Substitutions in a nanobody directed at a TIGR03067 domain-containing protein

Target, a TIGR03067 domain-containing protein from Actinomycetes (possibly a single domain of it): MRRLTGRWRIVEMDLWDRDAIDLVEPGFIELAADGTGQFGFIAVRGWMDCRTIERDSRTAVGFSWDGDDEGDQVSGRGWAALAQDATLEGHLFIHRGDDSGFRAEPYDRADRREGR

Starting nanobody (VHH): QGQLVESGGGLVQPGGSLRLSCADAGDDISGHIAAWYRQAPGKERELVARILPDGSTGYADFVKGRFTISRDNAKSTLYLQMNSLKPEDTAMYYCARVTGTGSTELYWGQGTRVTVSA

The site combined acidic target residues (D17, D19, D69, E70, D72, D98) with nonpolar ones such as W16, L23, V24 and A43. In the starting nanobody, H32 and I33 of CDR1 met target E70, R50 of CDR2 hydrogen-bonded to the target backbone at L23 and V24, and CDR3 reached target W16, D69, D72 and D98. Framework residues Y37, R45 and L47 contacted target D19, D17 and L23, respectively. Numbering is sequential along each chain and follows no antibody scheme.

All structures and outcomes here were computed, and experiments might show otherwise. Each mutant was built on and compared with the reference, the best design up to that point.

1. A35N in CDR1 with G102T in CDR3 came out behind the starting design in the prediction. Binder A35 had grazed target L23, while the G102 backbone had hydrogen-bonded to target D69 and D98. The mutant could not be placed reliably, so its contacts were unknown. A branched threonine may have disfavored a loop shape open to glycine, but neither substitution was tested alone.

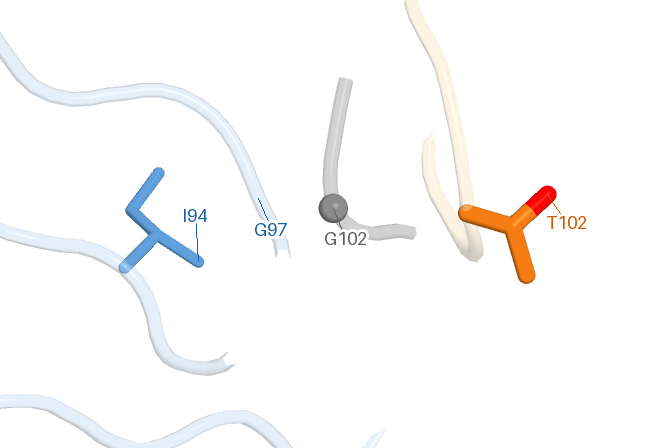
G102T laid onto the reference pose near target I94 and G97, with the old side chain gray, the new one orange and target residues blue. Only one of the repeated predictions is pictured each time, with dashes for its possible hydrogen bonds; the text follows the consensus of the predictions, so the two can differ.

2. A35V with L52V in CDR2 was expected to hurt, and the starting design remained the reference. The original side chains had made only light contact with target L23 and V24, respectively, and the mutant gave no dependable model of the complex. Both mutants that enlarged A35 fell behind, which could indicate limited room there, although each carried a second substitution.

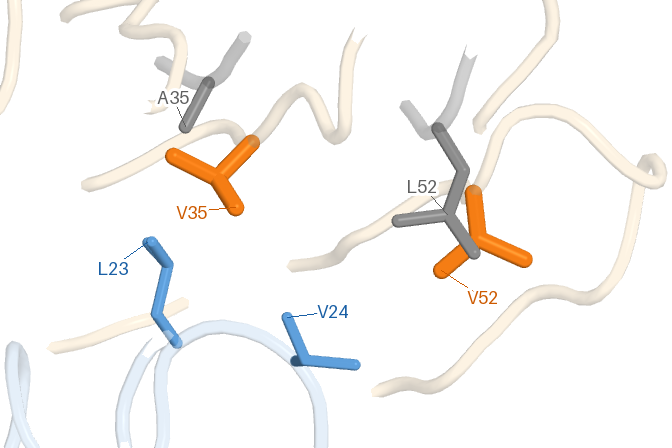
A35V and L52V beside target L23 and V24.

3. I33V in CDR1 with S103F in CDR3 was expected to enhance affinity, and both were carried forward. The shorter V33 kept the backbone hydrogen bond to target E70 and the contact with L23, while exchanging target A43 for V24. Where serine had only brushed the target, F103 lay against its G97 and D98. Binder T104 also gained contact with target V44 and a hydrogen bond to D69, but stopped packing against W16. A closer fit of either loop could have accounted for the gain.

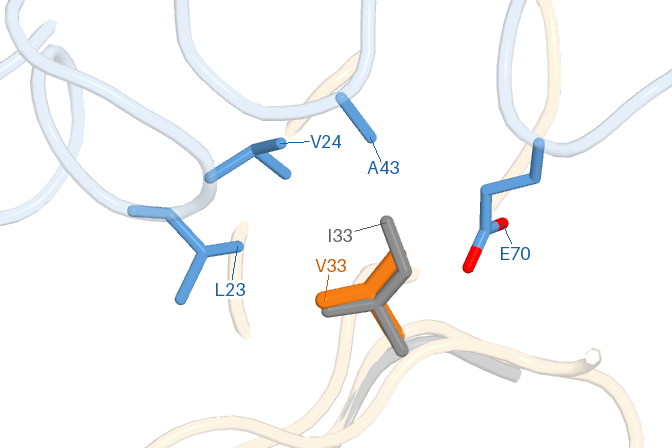
I33V among target L23, V24, A43 and E70.

4. The CDR3 pair T104P and E105R came out ahead in the prediction and became the reference. Proline gave up the threonine's hydrogen bonds to target D69 and D98, kept the backbone bond to W16, and nestled among target W16, I42, V44, I94 and D98. Its ring plausibly suited this largely hydrophobic pocket and stiffened the loop. At binder position 105, a glutamate close to the like charge of target D98 gave way to an arginine that formed a salt bridge with it. The two contributions could not be separated here.

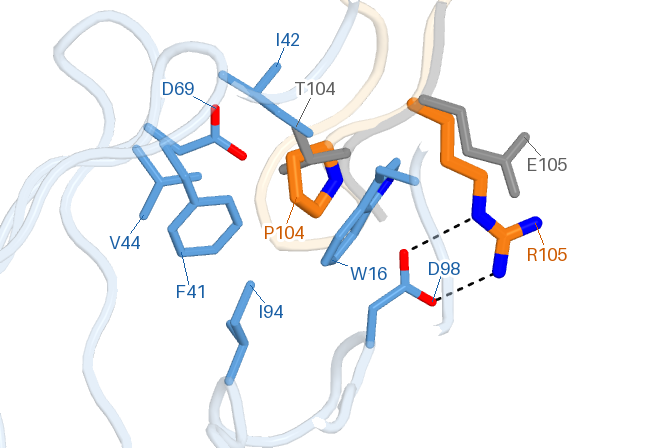
T104P and E105R with target W16, I42, V44, I94 and D98.

5. T101G in CDR3 left the prediction about level and was not retained. Threonine had rested against target D72 and hydrogen-bonded to it, whereas glycine bonded through its backbone to target D69 and D72. Binder F103 also reached target R96. These new contacts may have offset the missing side chain.

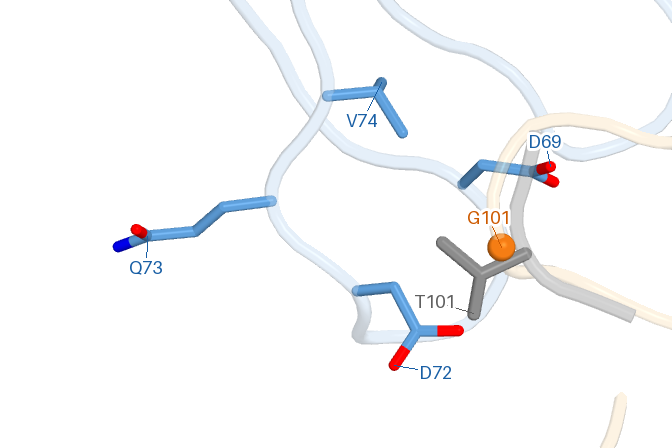
T101G near target D69, D72, Q73 and V74.

6. V98I with R105M, both in CDR3, was expected to reduce affinity sharply. In the reference, binder V98 leaned on target E70 and R105 paired with target D98. No reliable arrangement emerged for the mutant. Uncharged methionine could not have preserved the salt bridge, a likely cost, though the larger isoleucine may also have contributed.

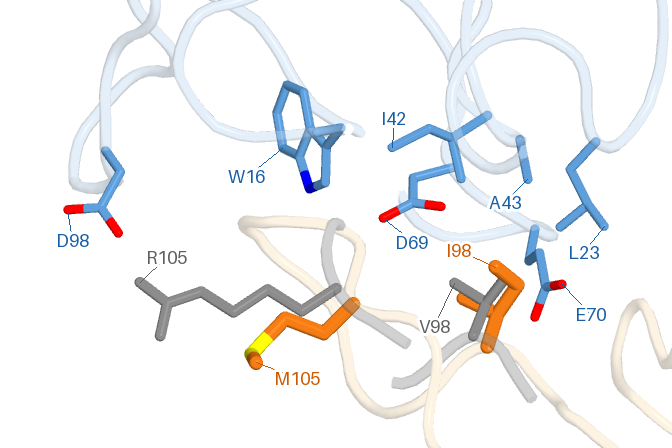
V98I and R105M with target residues including W16, L23, E70 and D98.

7. Combining R50Y in CDR2 with P104H put the mutant far behind in the prediction. Binder R50 had hydrogen-bonded to the target backbone at L23 and V24, and P104 had occupied the pocket beside target W16. The mutant's position on the target was uncertain. Aromatic rings might have spoiled either interaction, since tyrosine lacks arginine's array of hydrogen-bond donors and histidine is bulkier and more polar than proline.

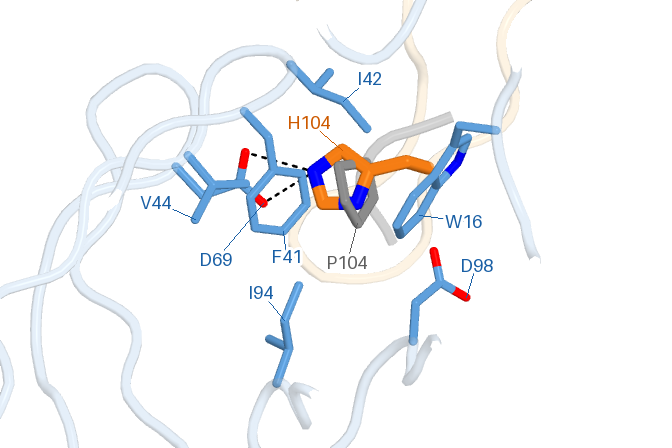
P104H with target W16, F41, I42, V44 and I94.

8. F103S, a return to the starting residue, made little difference to predicted affinity, and the reference kept F103. Serine only skimmed target G97 and D98, and binder P104 lost its packing against target V44, I94 and D98. The contacts did not explain why these losses were tolerated. Phenylalanine appeared dispensable, at least alongside P104 and R105.

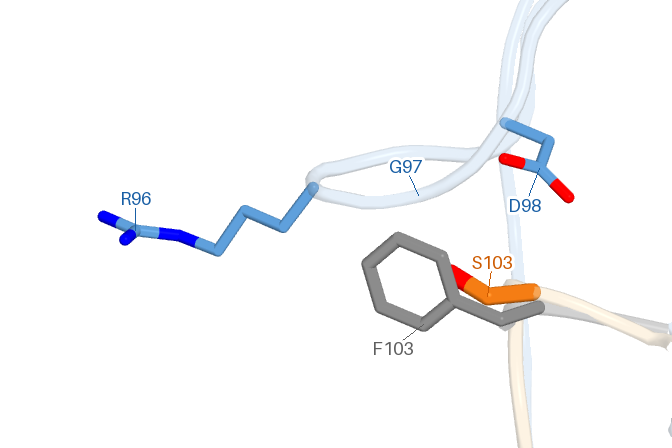
F103S beside target R96, G97 and D98.

9. With L52I in CDR2, the prediction was essentially unchanged, and leucine stayed. Leucine sat against target V24 in the reference, while its isomer scarcely reached that residue. This hydrophobic contact therefore seemed to contribute little.

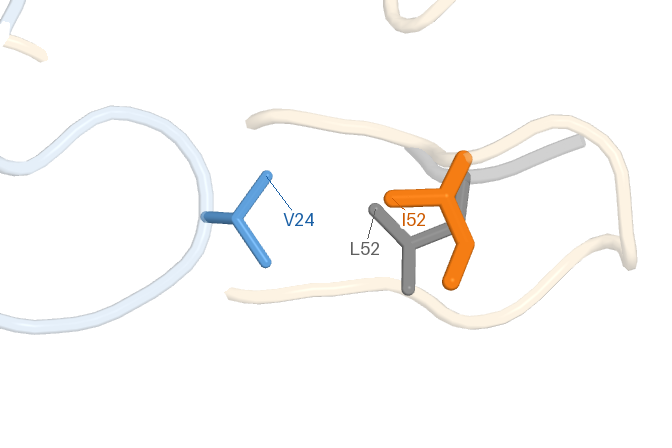
L52I next to target V24.

10. V33N with L52Y was expected to hurt considerably. Asparagine added a hydrogen bond to target E70 but lost the valine's contacts with target L23 and V24. Tyrosine stayed against target V24 and hydrogen-bonded to its backbone. Binder L47 and R50 both stopped packing against target L23, although binder V98 began to. The added polar bonds apparently did not repay the disturbed nonpolar packing around that leucine, but the loss could not be assigned to one substitution.

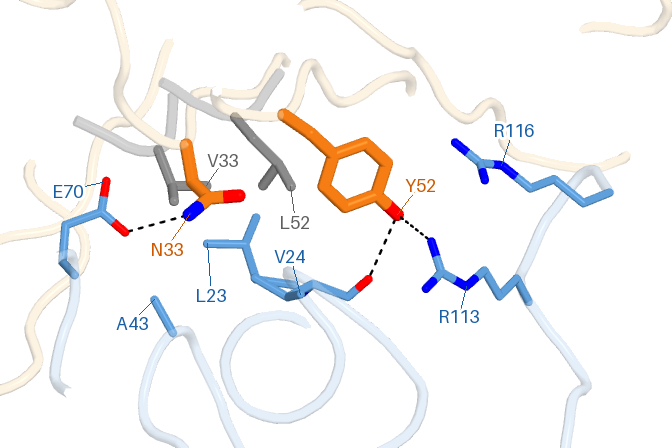
V33N and L52Y with target L23, V24, A43, E70, R113 and R116.

11. T99K in CDR3 was expected neither to help nor to hurt, and it was set aside. Threonine had been marginally in touch with target E70, and lysine found no consistent partner. Extra positive charge seemed to offer little without a specific pairing, even against this acidic site.

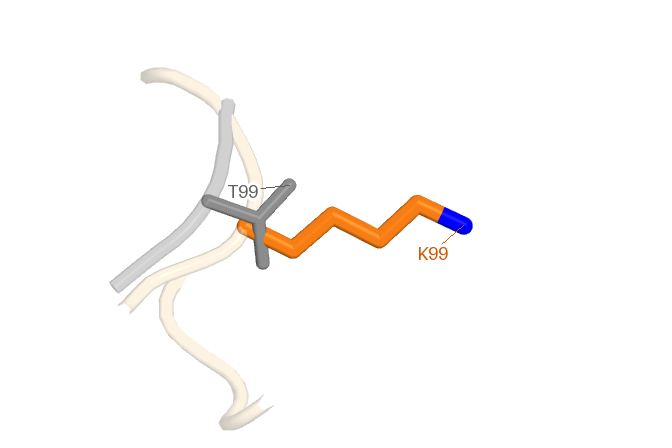
T99K, with no target residue near enough to be drawn.

12. The mutant carrying T101V and P104V came out behind in the prediction. V101 still touched target D72 but lacked the hydroxyl to hydrogen-bond with it. V104 made backbone hydrogen bonds to target W16 and D98, yet its packing narrowed to W16 and I42. Binder G102 lost its bond to target D69, while F103 gained contact with target R96. Because T101G had been tolerated, removal of the proline was the more plausible cause, though it was not isolated.

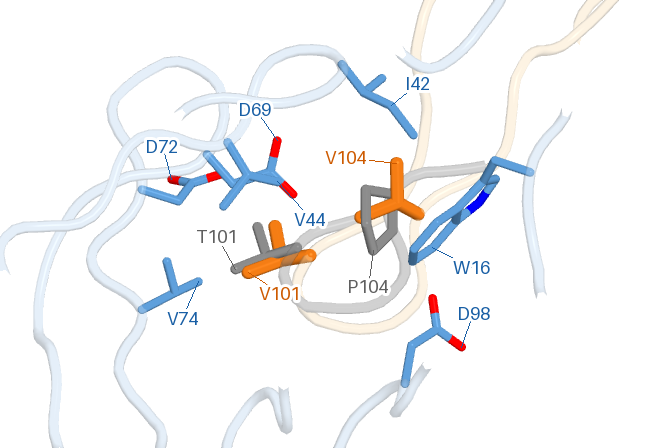
P104V and T101V with target W16, I42, V44, D69, D72 and D98.

13. R50W together with F103K was expected to reduce affinity greatly. The model could not settle on a placement for this mutant. Tryptophan probably could not reproduce the arginine's bonds to the target backbone at L23 and V24, and lysine replaced the ring that had covered target G97 and D98. Both mutants with an aromatic residue at binder position 50 thus fared badly, each with another substitution present.

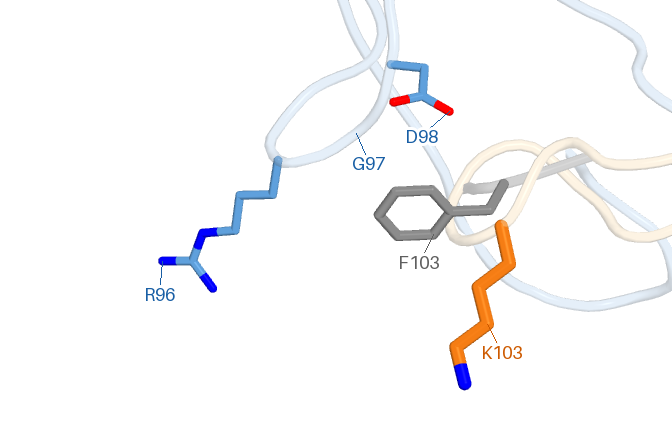
F103K near target R96, G97 and D98.

14. V98A came out roughly even with the reference in the prediction and was not adopted. Valine's packing against target E70 was reduced to glancing contacts with target L23, A43 and E70, and binder G102 lost its hydrogen bond to target D69. Neither interaction appeared essential.

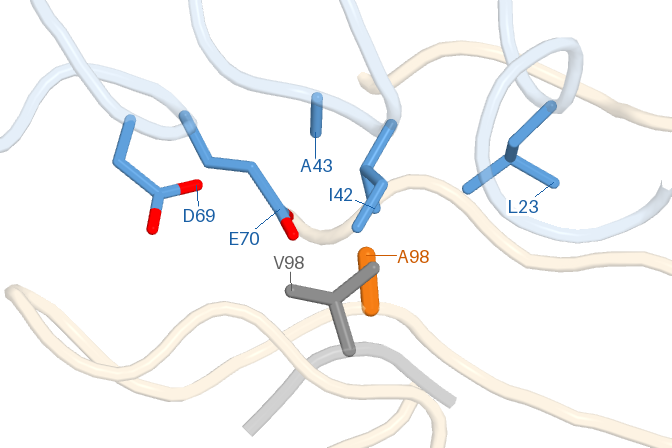
V98A among target L23, I42, A43, D69 and E70.

15. On its own, P104R was expected to hurt. Arginine kept the backbone bond to target W16 and formed a salt bridge with target D69, but abandoned the proline's hydrophobic contacts. The neighboring loop also lost hydrogen bonds, from binder T101 to target D72 and from binder G102 to target D69 and D98. This suggested that a compact residue supporting the loop's shape was worth more here than a new charge pair.

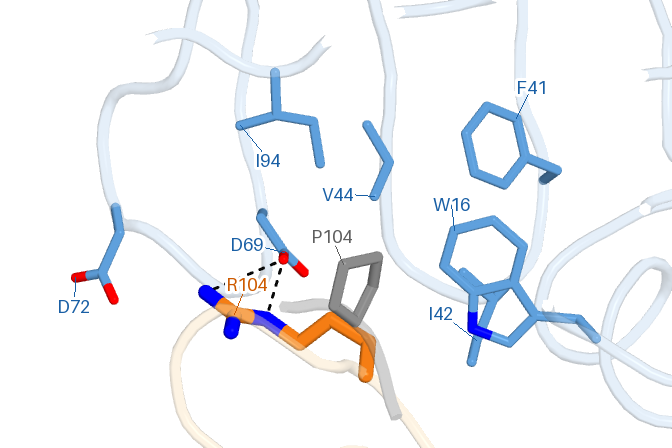
P104R with target W16, I42, V44, D69, D72 and I94.

16. P53I in CDR2 was expected to help, and this mutant became the reference. Proline had made no lasting contact with the target, whereas isoleucine settled against target E70, which binder H32, V33 and V98 already touched. The gain belonged to this substitution alone and probably reflected the added packing, although a freer CDR2 backbone may have played a part.

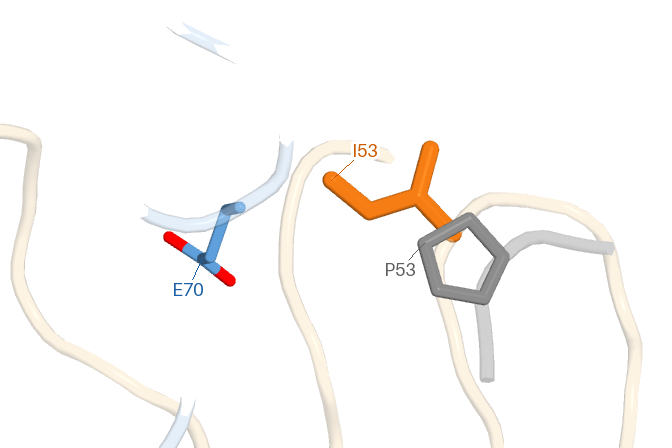
P53I beside target E70.

17. R105L fell far behind the new reference in the prediction. Leucine lost the salt bridge to target D98, bonding to it through the backbone instead, and lay against target W16, F41, I42, V44 and I94, largely the pocket used by binder P104. Distant contacts shifted too: binder Y37 and L47 left target L23, and R45 lost a salt bridge to target D19, while L47 picked up target D19 and V33 target V24. Hydrophobic contact apparently could not replace the charge pair and may have drawn the nanobody into a poorer orientation.

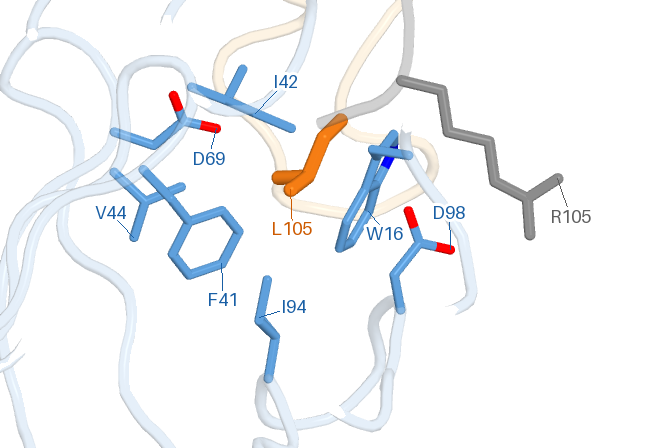
R105L with target W16, F41, I42, V44, I94 and D98.

18. For V33L with P104N, a large reduction in affinity was expected. L33 retained contact with target L23 and the backbone bond to E70, but no longer packed against that glutamate. Binder H32 lost its hydrogen bond to target E70, V98 its contact with the same residue, and L52 its contact with target V24. N104 hydrogen-bonded to target D69, which binder T101 now touched, but its packing extended only to target W16 and I42. Crowding near target E70 and a polar amide in the pocket were both plausible causes.

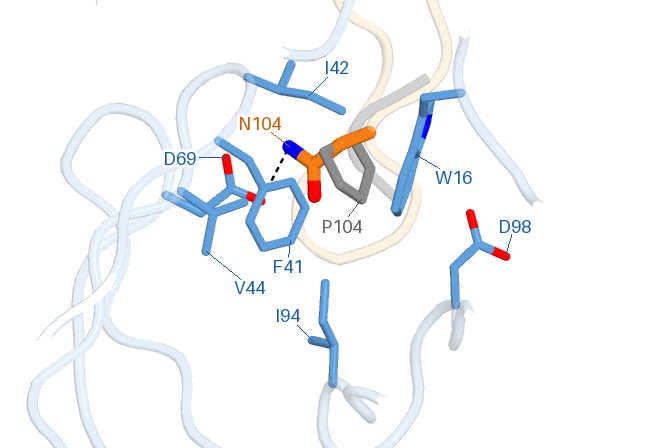
P104N with target W16, I42, V44, D69 and I94.

The best design overall was mutant 16, which carried I33V, P53I, S103F, T104P and E105R. It came out far ahead of the starting nanobody in the prediction, with moderate confidence in the modelled interface.

Final nanobody: QGQLVESGGGLVQPGGSLRLSCADAGDDISGHVAAWYRQAPGKERELVARILIDGSTGYADFVKGRFTISRDNAKSTLYLQMNSLKPEDTAMYYCARVTGTGFPRLYWGQGTRVTVSA

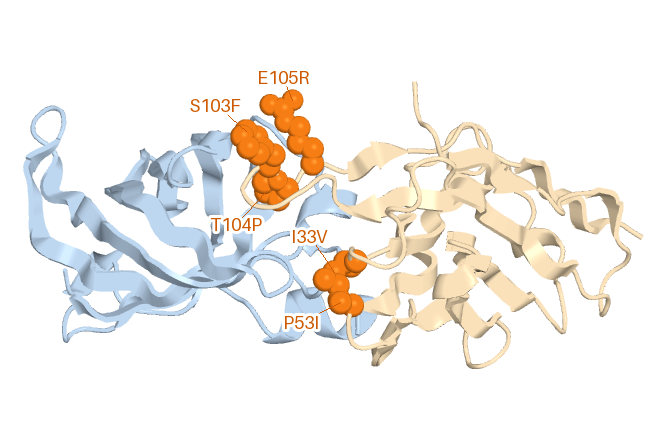
The whole final complex, with the target pale blue, the binder pale orange and side chains that differ from the start as orange spheres.

Against this target, the predictions favored a CDR3 with proline at 104, seated among target W16, I42, V44 and I94, and a positively charged arginine at 105, paired with target D98. Single substitutions supported both choices. They also favored nonpolar packing around target E70 and L23, from isoleucine at binder position 53 and, on the evidence of paired substitutions, a compact valine at 33. Binder A35, R50 and G102 seemed worth keeping, though they were changed only in pairs, and the contacts of H32 and the framework were never tested directly. Positions 52, 98, 99, 101 and 103 each tolerated a substitution without gain. The predictions argued against replacing the proline at 104, removing the charge at 105, placing aromatic residues at 50, and adding polar bonds at the expense of the target's hydrophobic patches.